# Mutational analysis of a minibinder against PhnB

The target was the PhnB protein from Actinomadura.

Target sequence: MNLFPKLVVDDASRAVEFYTTVLGLQETERFETPDEKIVHVRLVHGDVQLTLKDEDAVDAGPTALGLDRSPVIINLDVADPDAVASRMEAGGATVIYPVEDHPYGRMGRLRDPFGHVWIVRRLDGG

Starting minibinder sequence: SNPMEIRRRIRLGGEVKVFYSASAESARELLRSLLRETDDPAEAAALRQGFGEVIAWLERYERLQQ

Predicted complex (target, then binder):
Amino acid sequence: MNLFPKLVVDDASRAVEFYTTVLGLQETERFETPDEKIVHVRLVHGDVQLTLKDEDAVDAGPTALGLDRSPVIINLDVADPDAVASRMEAGGATVIYPVEDHPYGRMGRLRDPFGHVWIVRRLDGG
Amino acid sequence: SNPMEIRRRIRLGGEVKVFYSASAESARELLRSLLRETDDPAEAAALRQGFGEVIAWLERYERLQQ
Repeated sequence: MNLFPKLVVDDASRAVEFYTTVLGLQETERFETPDEKIVHVRLVHGDVQLTLKDEDAVDAGPTALGLDRSPVIINLDVADPDAVASRMEAGGATVIYPVEDHPYGRMGRLRDPFGHVWIVRRLDGG
Repeated sequence: SNPMEIRRRIRLGGEVKVFYSASAESARELLRSLLRETDDPAEAAALRQGFGEVIAWLERYERLQQ
């Protein structure tokens, strides 16, 4: 079984720059319309995959922008949640809950510039 | 005519290659051609996944033009 999201955003080219920088992913394929809108792009690192597309009138939207609360919260388990959260903020993300220690592990929650919400947590409880 | 032409950028063997397709049918033909030349199961799976997304998009686009 292999499960991965396709995120719908208002600027998928900018989102590729954000997610590759923050998550260390590499773009492996990109499919564009003549006006350079992304129909599909795939970002990978090992077994981790993230796919993206621009909002369009064909099959996807609206984006998560402008929502007070997200219908989806993505869990991200990483070795260094402080470093990842710092890179997210540098890329324009906002902090919902700062990365800090809890009885159940070190974690925080951020909204990225495209409206998606992430729980950033230390892998394996550390 | 079909004014929608999908440009594809695919990294194969460390090189970026660009392909064009103006229809779901031409996209399916291109996928079949690439799969015939692809021996790596992981690369073949990635081609099917990415082209599958684009073919589905083109099919929907074509229906909206009718």

All structures and binding effects reported here were computed, and none was measured.

## 1. F51→V

With the F51→V variant adopted, the binder was predicted to hold the target more loosely. F51, in the binder's second helix, had rested against target F31, whereas the valine candidate could not be placed reliably on the target. Valine was probably too short to replace the contact between aromatic rings.

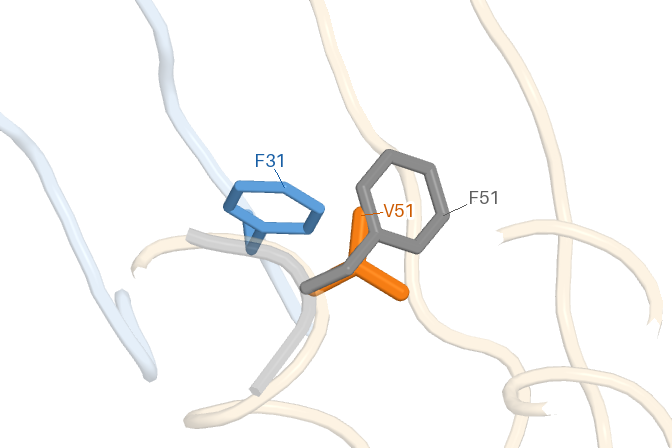
F51→V beside target F31, with the old side chain in gray, the new one in orange and target residues in blue. Here and below, any dashes link polar atoms that lie close in one sampled model; the description keeps to bonds found in a majority of the models.

## 2. I6→H and Q49→A

Against the working design, the candidate carrying I6→H and Q49→A lost on predicted affinity. I6, in the binder's first strand, had lain across target F31, E32 and T33, and Q49, in the second helix, had met target F4. No dependable binding arrangement emerged, and either the more polar histidine or the shorter alanine could have been responsible.

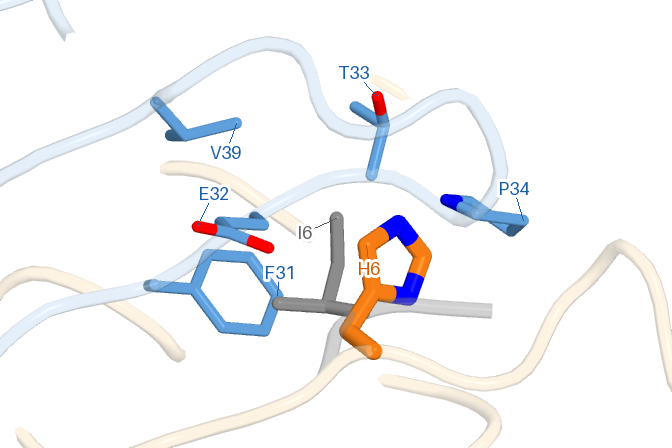
I6→H with target F31, E32, T33, P34 and V39.

## 3. R9→T

The computed outcome of R9→T was a gain in binding. In the first strand, R9 had formed a salt bridge with target E32 but also brought its positive charge near target R30. Threonine gave up the bridge and kept the backbone hydrogen bond to R30, while binder R60 exchanged a hydrogen bond to the target V58 backbone for a salt bridge with target D59. A neutral, strand-favoring residue plausibly relieved repulsion while supporting the strand pairing. This candidate became the working design.

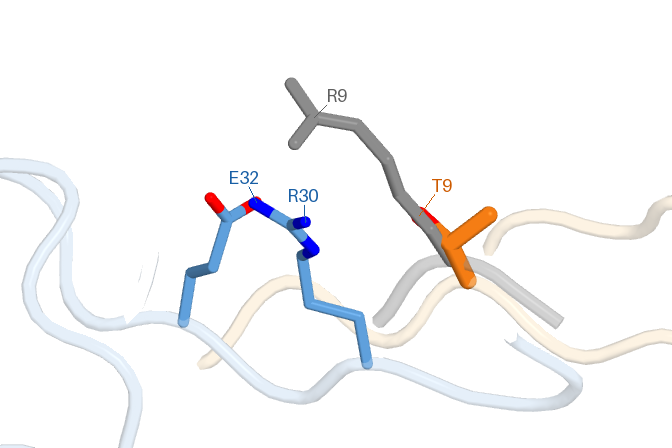
R9→T with target R30 and E32.

## 4. E5→D

Once E5→D was introduced, the modelled interaction weakened. This binder loop residue had only grazed target E32, T33 and P34, and aspartate still brushed E32 and P34. So small a difference did not explain the loss.

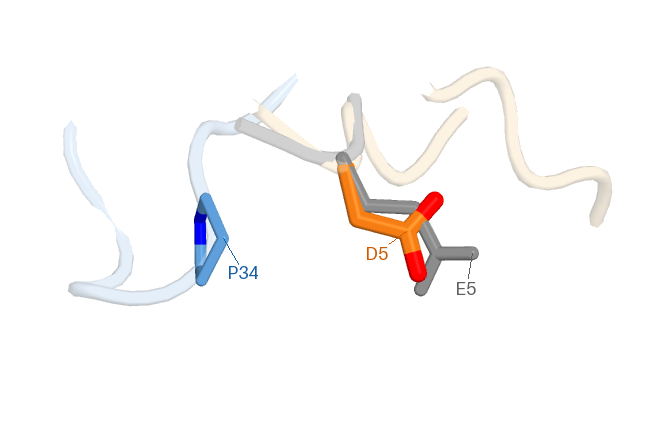
E5→D beside target P34.

## 5. R7→F

With R7→F, the binder was predicted to grip the target far worse. R7, in the first strand, had held target E32 through both a backbone hydrogen bond and a salt bridge; phenylalanine merely skimmed target F31 and E32. Binder I6 also left target E32 and T33, and binder T9 lost its backbone bond to target R30. The charge pair may therefore have anchored the neighboring strand contacts.

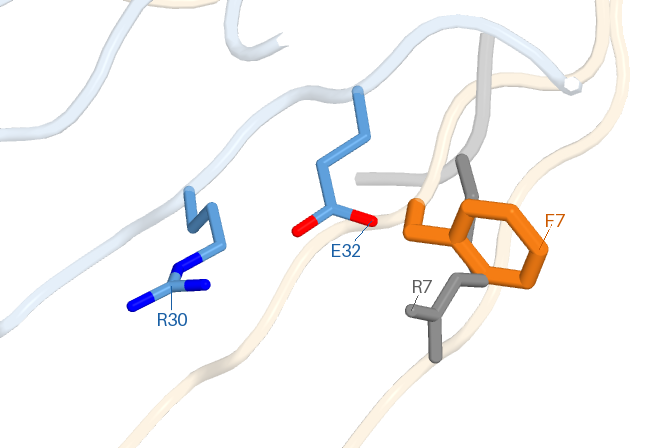
R7→F with target R30 and E32.

## 6. I6→T and Q49→M

Together, I6→T and Q49→M appeared detrimental to predicted binding. Threonine retained only target F31 from the surface that isoleucine had covered, and methionine lay against target R42 instead of F4. Binder R8 shifted from target F31 to a salt bridge with target E29, and binder W57 reached F31. These new contacts apparently did not compensate, although the mutations' effects could not be separated.

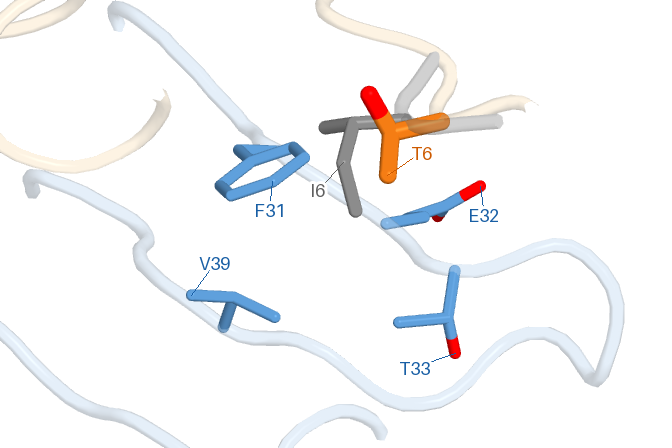
I6→T with target F31, E32, T33 and V39.

## 7. V54→F

On adopting V54→F, the binder was expected to bind far more loosely. V54, in the second helix, had sat against target F31, and the candidate yielded no trustworthy bound structure. The large ring probably overcrowded a space suited to a compact side chain.

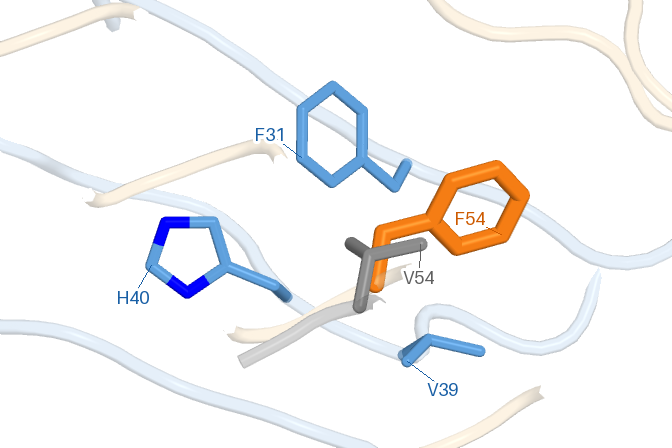
V54→F with target F31, V39 and H40.

## 8. A42→R and L64→M

Against the working design, the candidate with A42→R and L64→M won on predicted affinity. Both positions lay in the second helix. Alanine had made no persistent target contact, whereas arginine came just within reach of target D47, possibly adding electrostatic attraction. Methionine leaned on target V58 as leucine had. Neither could be credited from this comparison alone, and both were carried forward.

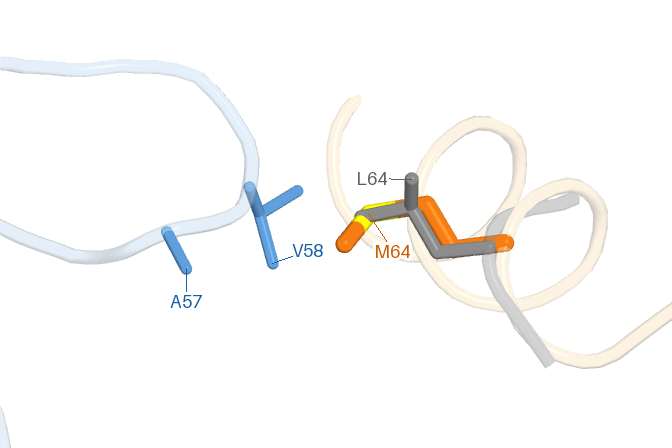
L64→M with target A57 and V58.

## 9. Y61→I

The predicted outcome of Y61→I was a loss of binding. Both side chains met target V58 from the second helix. Elsewhere, binder R11 and W57 lost packing against target T28 and D56, respectively, while binder R8 gained a salt bridge to target E29 and binder Q49 a hydrogen bond to target H40. Tyrosine's broad ring may have seated the helix better, but these mixed changes gave no clear explanation.

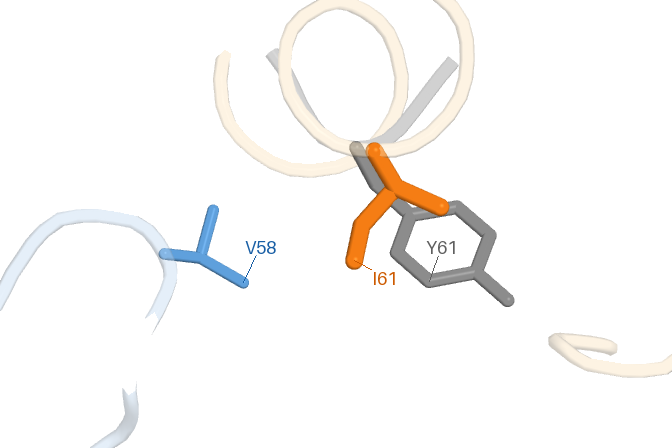
Y61→I beside target V58.

## 10. Q49→L

Once Q49→L was introduced, the computed interaction weakened sharply. In the working design, binder Q49 touched target F4 and hydrogen-bonded to target R42; leucine made no lasting contact. The backbone bond from binder A46 to target R42 also disappeared, as did packing of binder F51 on target F31 and of binder E53 on target K6. Binder E53 and M64 instead met target F31 and A57, respectively. Glutamine's polar amide seemed to help position the helix.

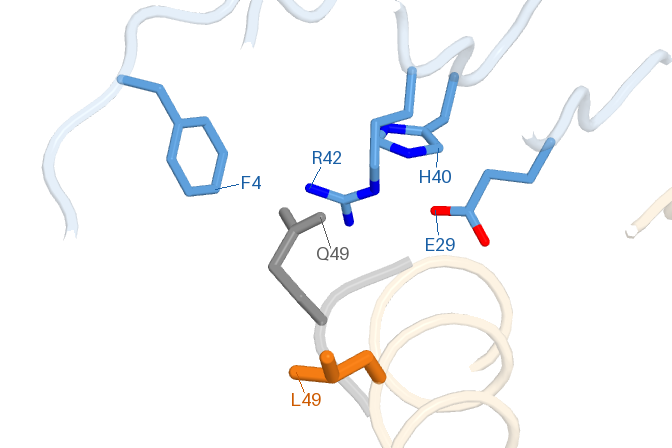
Q49→L with target F4, E29, H40 and R42.

## 11. E5→Y and R42→E

With E5→Y and R42→E, the binder gripped the target worse in the prediction. Tyrosine settled against target P34, which E5 had only brushed, but glutamate at binder position 42 lost the light contact with target D47. Binder A46 also lost its bond to target R42, and binder W57 its packing on target D56. Repulsion from D47 was a plausible cause, though the tyrosine could also have contributed.

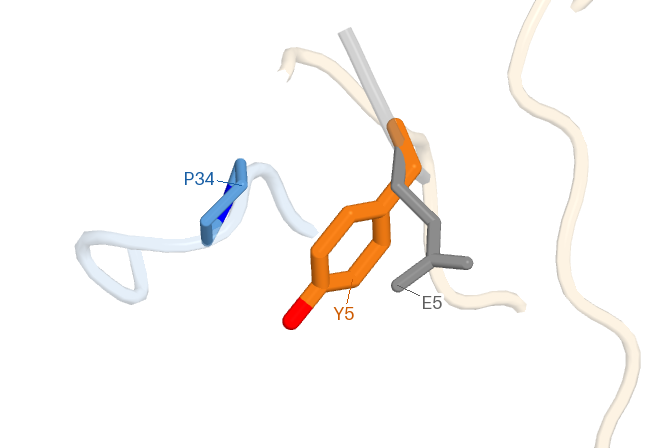
E5→Y beside target P34.

## 12. Q49→M

On its own, Q49→M appeared detrimental to modelled binding. Methionine lay against target R42 but lacked glutamine's hydrogen bond to it and its contact with target F4. As with leucine, binder A46 lost its bond to target R42 and binder F51 left target F31; binder R11 also left target T28. Hydrophobic contact was apparently a poor substitute for the amide.

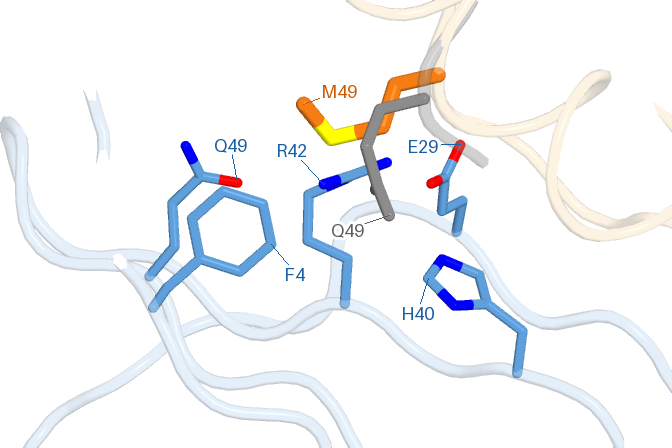
Q49→M with target F4, E29, H40, R42 and the target's own Q49.

## 13. M64→I

With the M64→I variant adopted, the binder was predicted to bind about as before. Isoleucine preserved the contact with target V58, suggesting tolerance of side-chain shape near the helix end. Binder W57 lost its packing on target D56 without evident cost. The working design retained methionine.

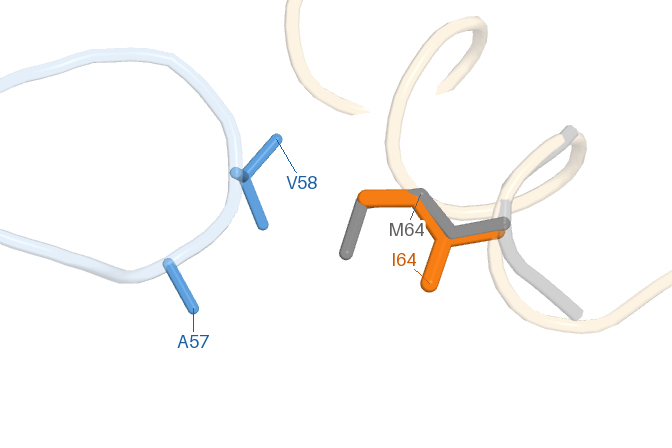
M64→I with target A57 and V58.

## 14. E53→D and W57→N

Against the working design, the candidate combining E53→D and W57→N lost heavily on predicted affinity. In the second helix, E53 had formed a salt bridge with target K6, while W57 had spanned target T33, V39, D56 and V58 and hydrogen-bonded to D56. No credible complex was obtained. The acid's shorter reach, the missing indole ring or both could have accounted for this.

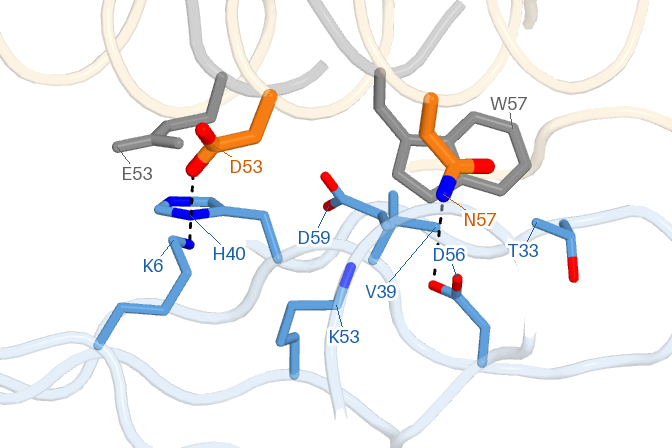
W57→N and E53→D with target K6, T33, V39, H40, K53, D56 and D59.

## 15. T9→D

The computed outcome of T9→D was a large loss of binding. Threonine had paired through its backbone with target R30, whereas the aspartate candidate had no well-defined placement. A charge opposite to R30 was thus insufficient, perhaps because aspartate suits strands poorly and could be repelled by target E32.

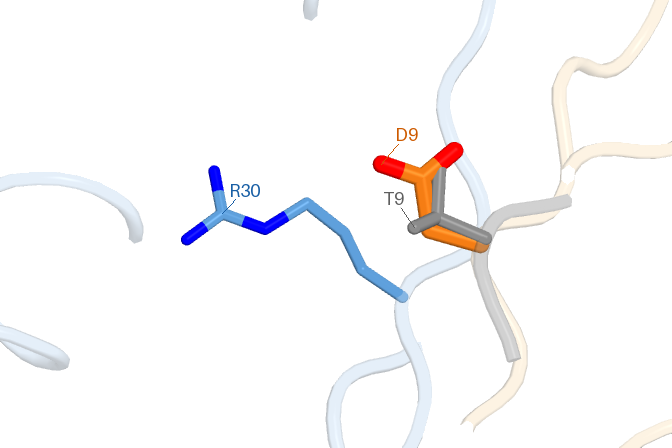
T9→D beside target R30.

## 16. M64→L

Once M64→L was introduced, the predicted interaction persisted essentially unaltered. Leucine, like methionine, rested on target V58. Because this restored the original residue, it pointed to A42→R as the likely source of the gain in candidate 8. The working design kept M64.

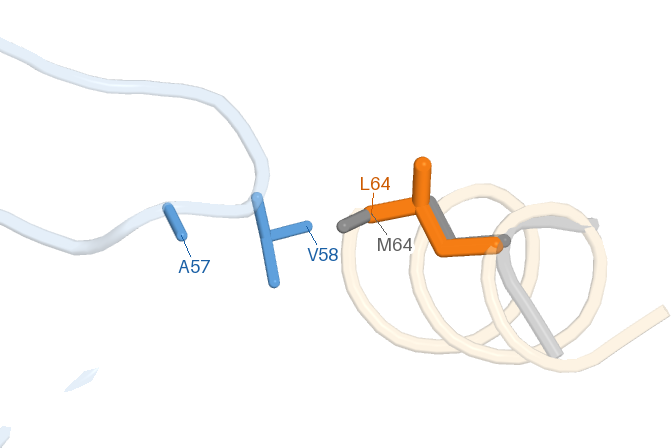
M64→L with target A57 and V58.

## 17. R8→Y

With R8→Y, the binder was predicted to grip the target far better. Both residues met target F31 from the first strand, but tyrosine offered a rigid aromatic face in place of a flexible, charged chain, probably a better match for that ring. Binder V54 also gained contact with target V39, while binder I10 left target E29. This candidate became the working design.

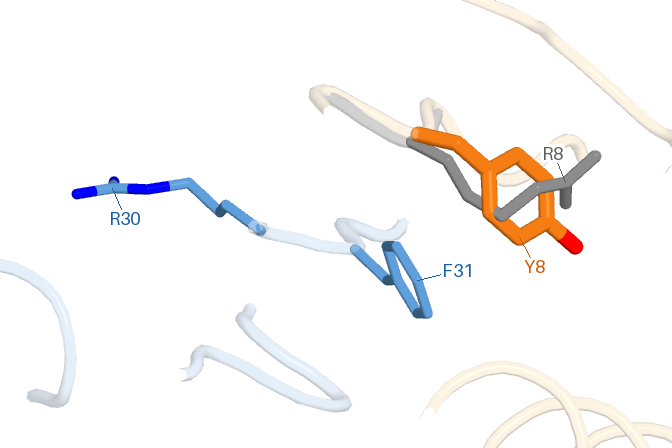
R8→Y with target R30 and F31.

## 18. E5→K and I6→T

In combination, E5→K and I6→T appeared strongly detrimental to predicted binding. Lysine only grazed target P34, and threonine again kept target F31 while losing E32 and T33. Binder Y8 and I10 gained contacts with target E29, but I10 left target F31, binder R11 left target T28, and binder R42 lost the salt bridge it had by then formed with target D47. Reduced hydrophobic coverage at position 6 may have unsettled the strand, although a contribution from lysine could not be excluded.

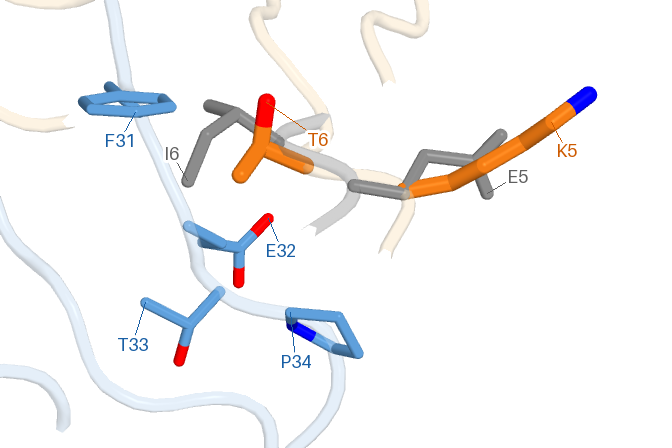
I6→T and E5→K with target F31, E32, T33 and P34.

## 19. I6→V and E53→I

With I6→V and E53→I adopted, the binder was expected to bind far more loosely. Valine, like threonine, reached only target F31. Isoleucine at position 53 lay against target H40 and forfeited the salt bridge to target K6. Binder I10, A46 and Q49 also lost contacts with target F31, R42 and F4, respectively. Either mutation could have driven the decline.

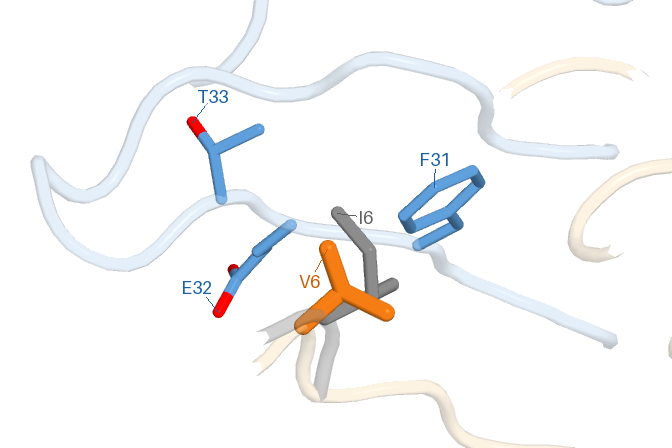
I6→V with target F31, E32 and T33.

## Interface requirements

The best design was candidate 17, which carried R8→Y, R9→T, A42→R and L64→M. It had a confidently modelled interface and was predicted to bind far better than the starting design.

Final sequence: SNPMEIRYTIRLGGEVKVFYSASAESARELLRSLLRETDDPREAAALRQGFGEVIAWLERYERMQQ

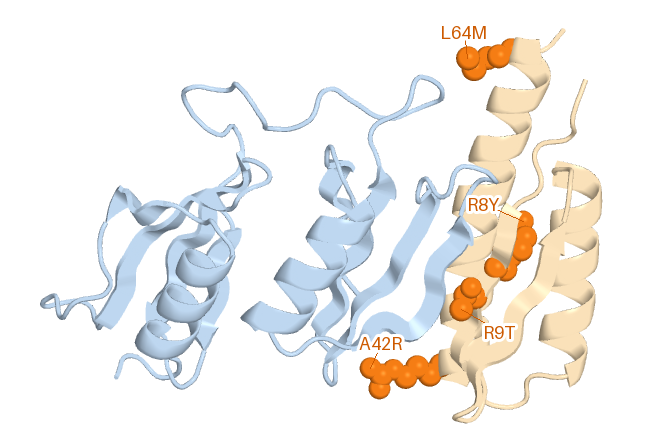
The final complex, with the target in pale blue, the binder in pale orange and side chains differing from the start as orange spheres.

The predictions favored a binder strand whose R7, T9 and R11 paired with the backbone of target E32, R30 and T28, with a positive side chain at position 7 and neutral threonine at position 9. Target F31 formed the hydrophobic center, surrounded by binder I6, Y8, I10, F51 and V54. It was best served by aromatic rings at positions 8 and 51 and a compact residue at 54.

Along the binder helix, the predictions favored arginine at 42 near target D47, glutamine at 49 for target F4 and R42, and tyrosine at 61 against target V58. They also supported retaining binder I6, E53 opposite target K6, and W57 over target V39 and D56, although these were changed only in paired mutations. Position 64 accepted methionine, leucine or isoleucine. The changes to avoid, on these predictions, were aspartate at binder positions 5 or 9, phenylalanine at 7 or 54, hydrophobic replacements at 49, and smaller aliphatic side chains at 51 or 61.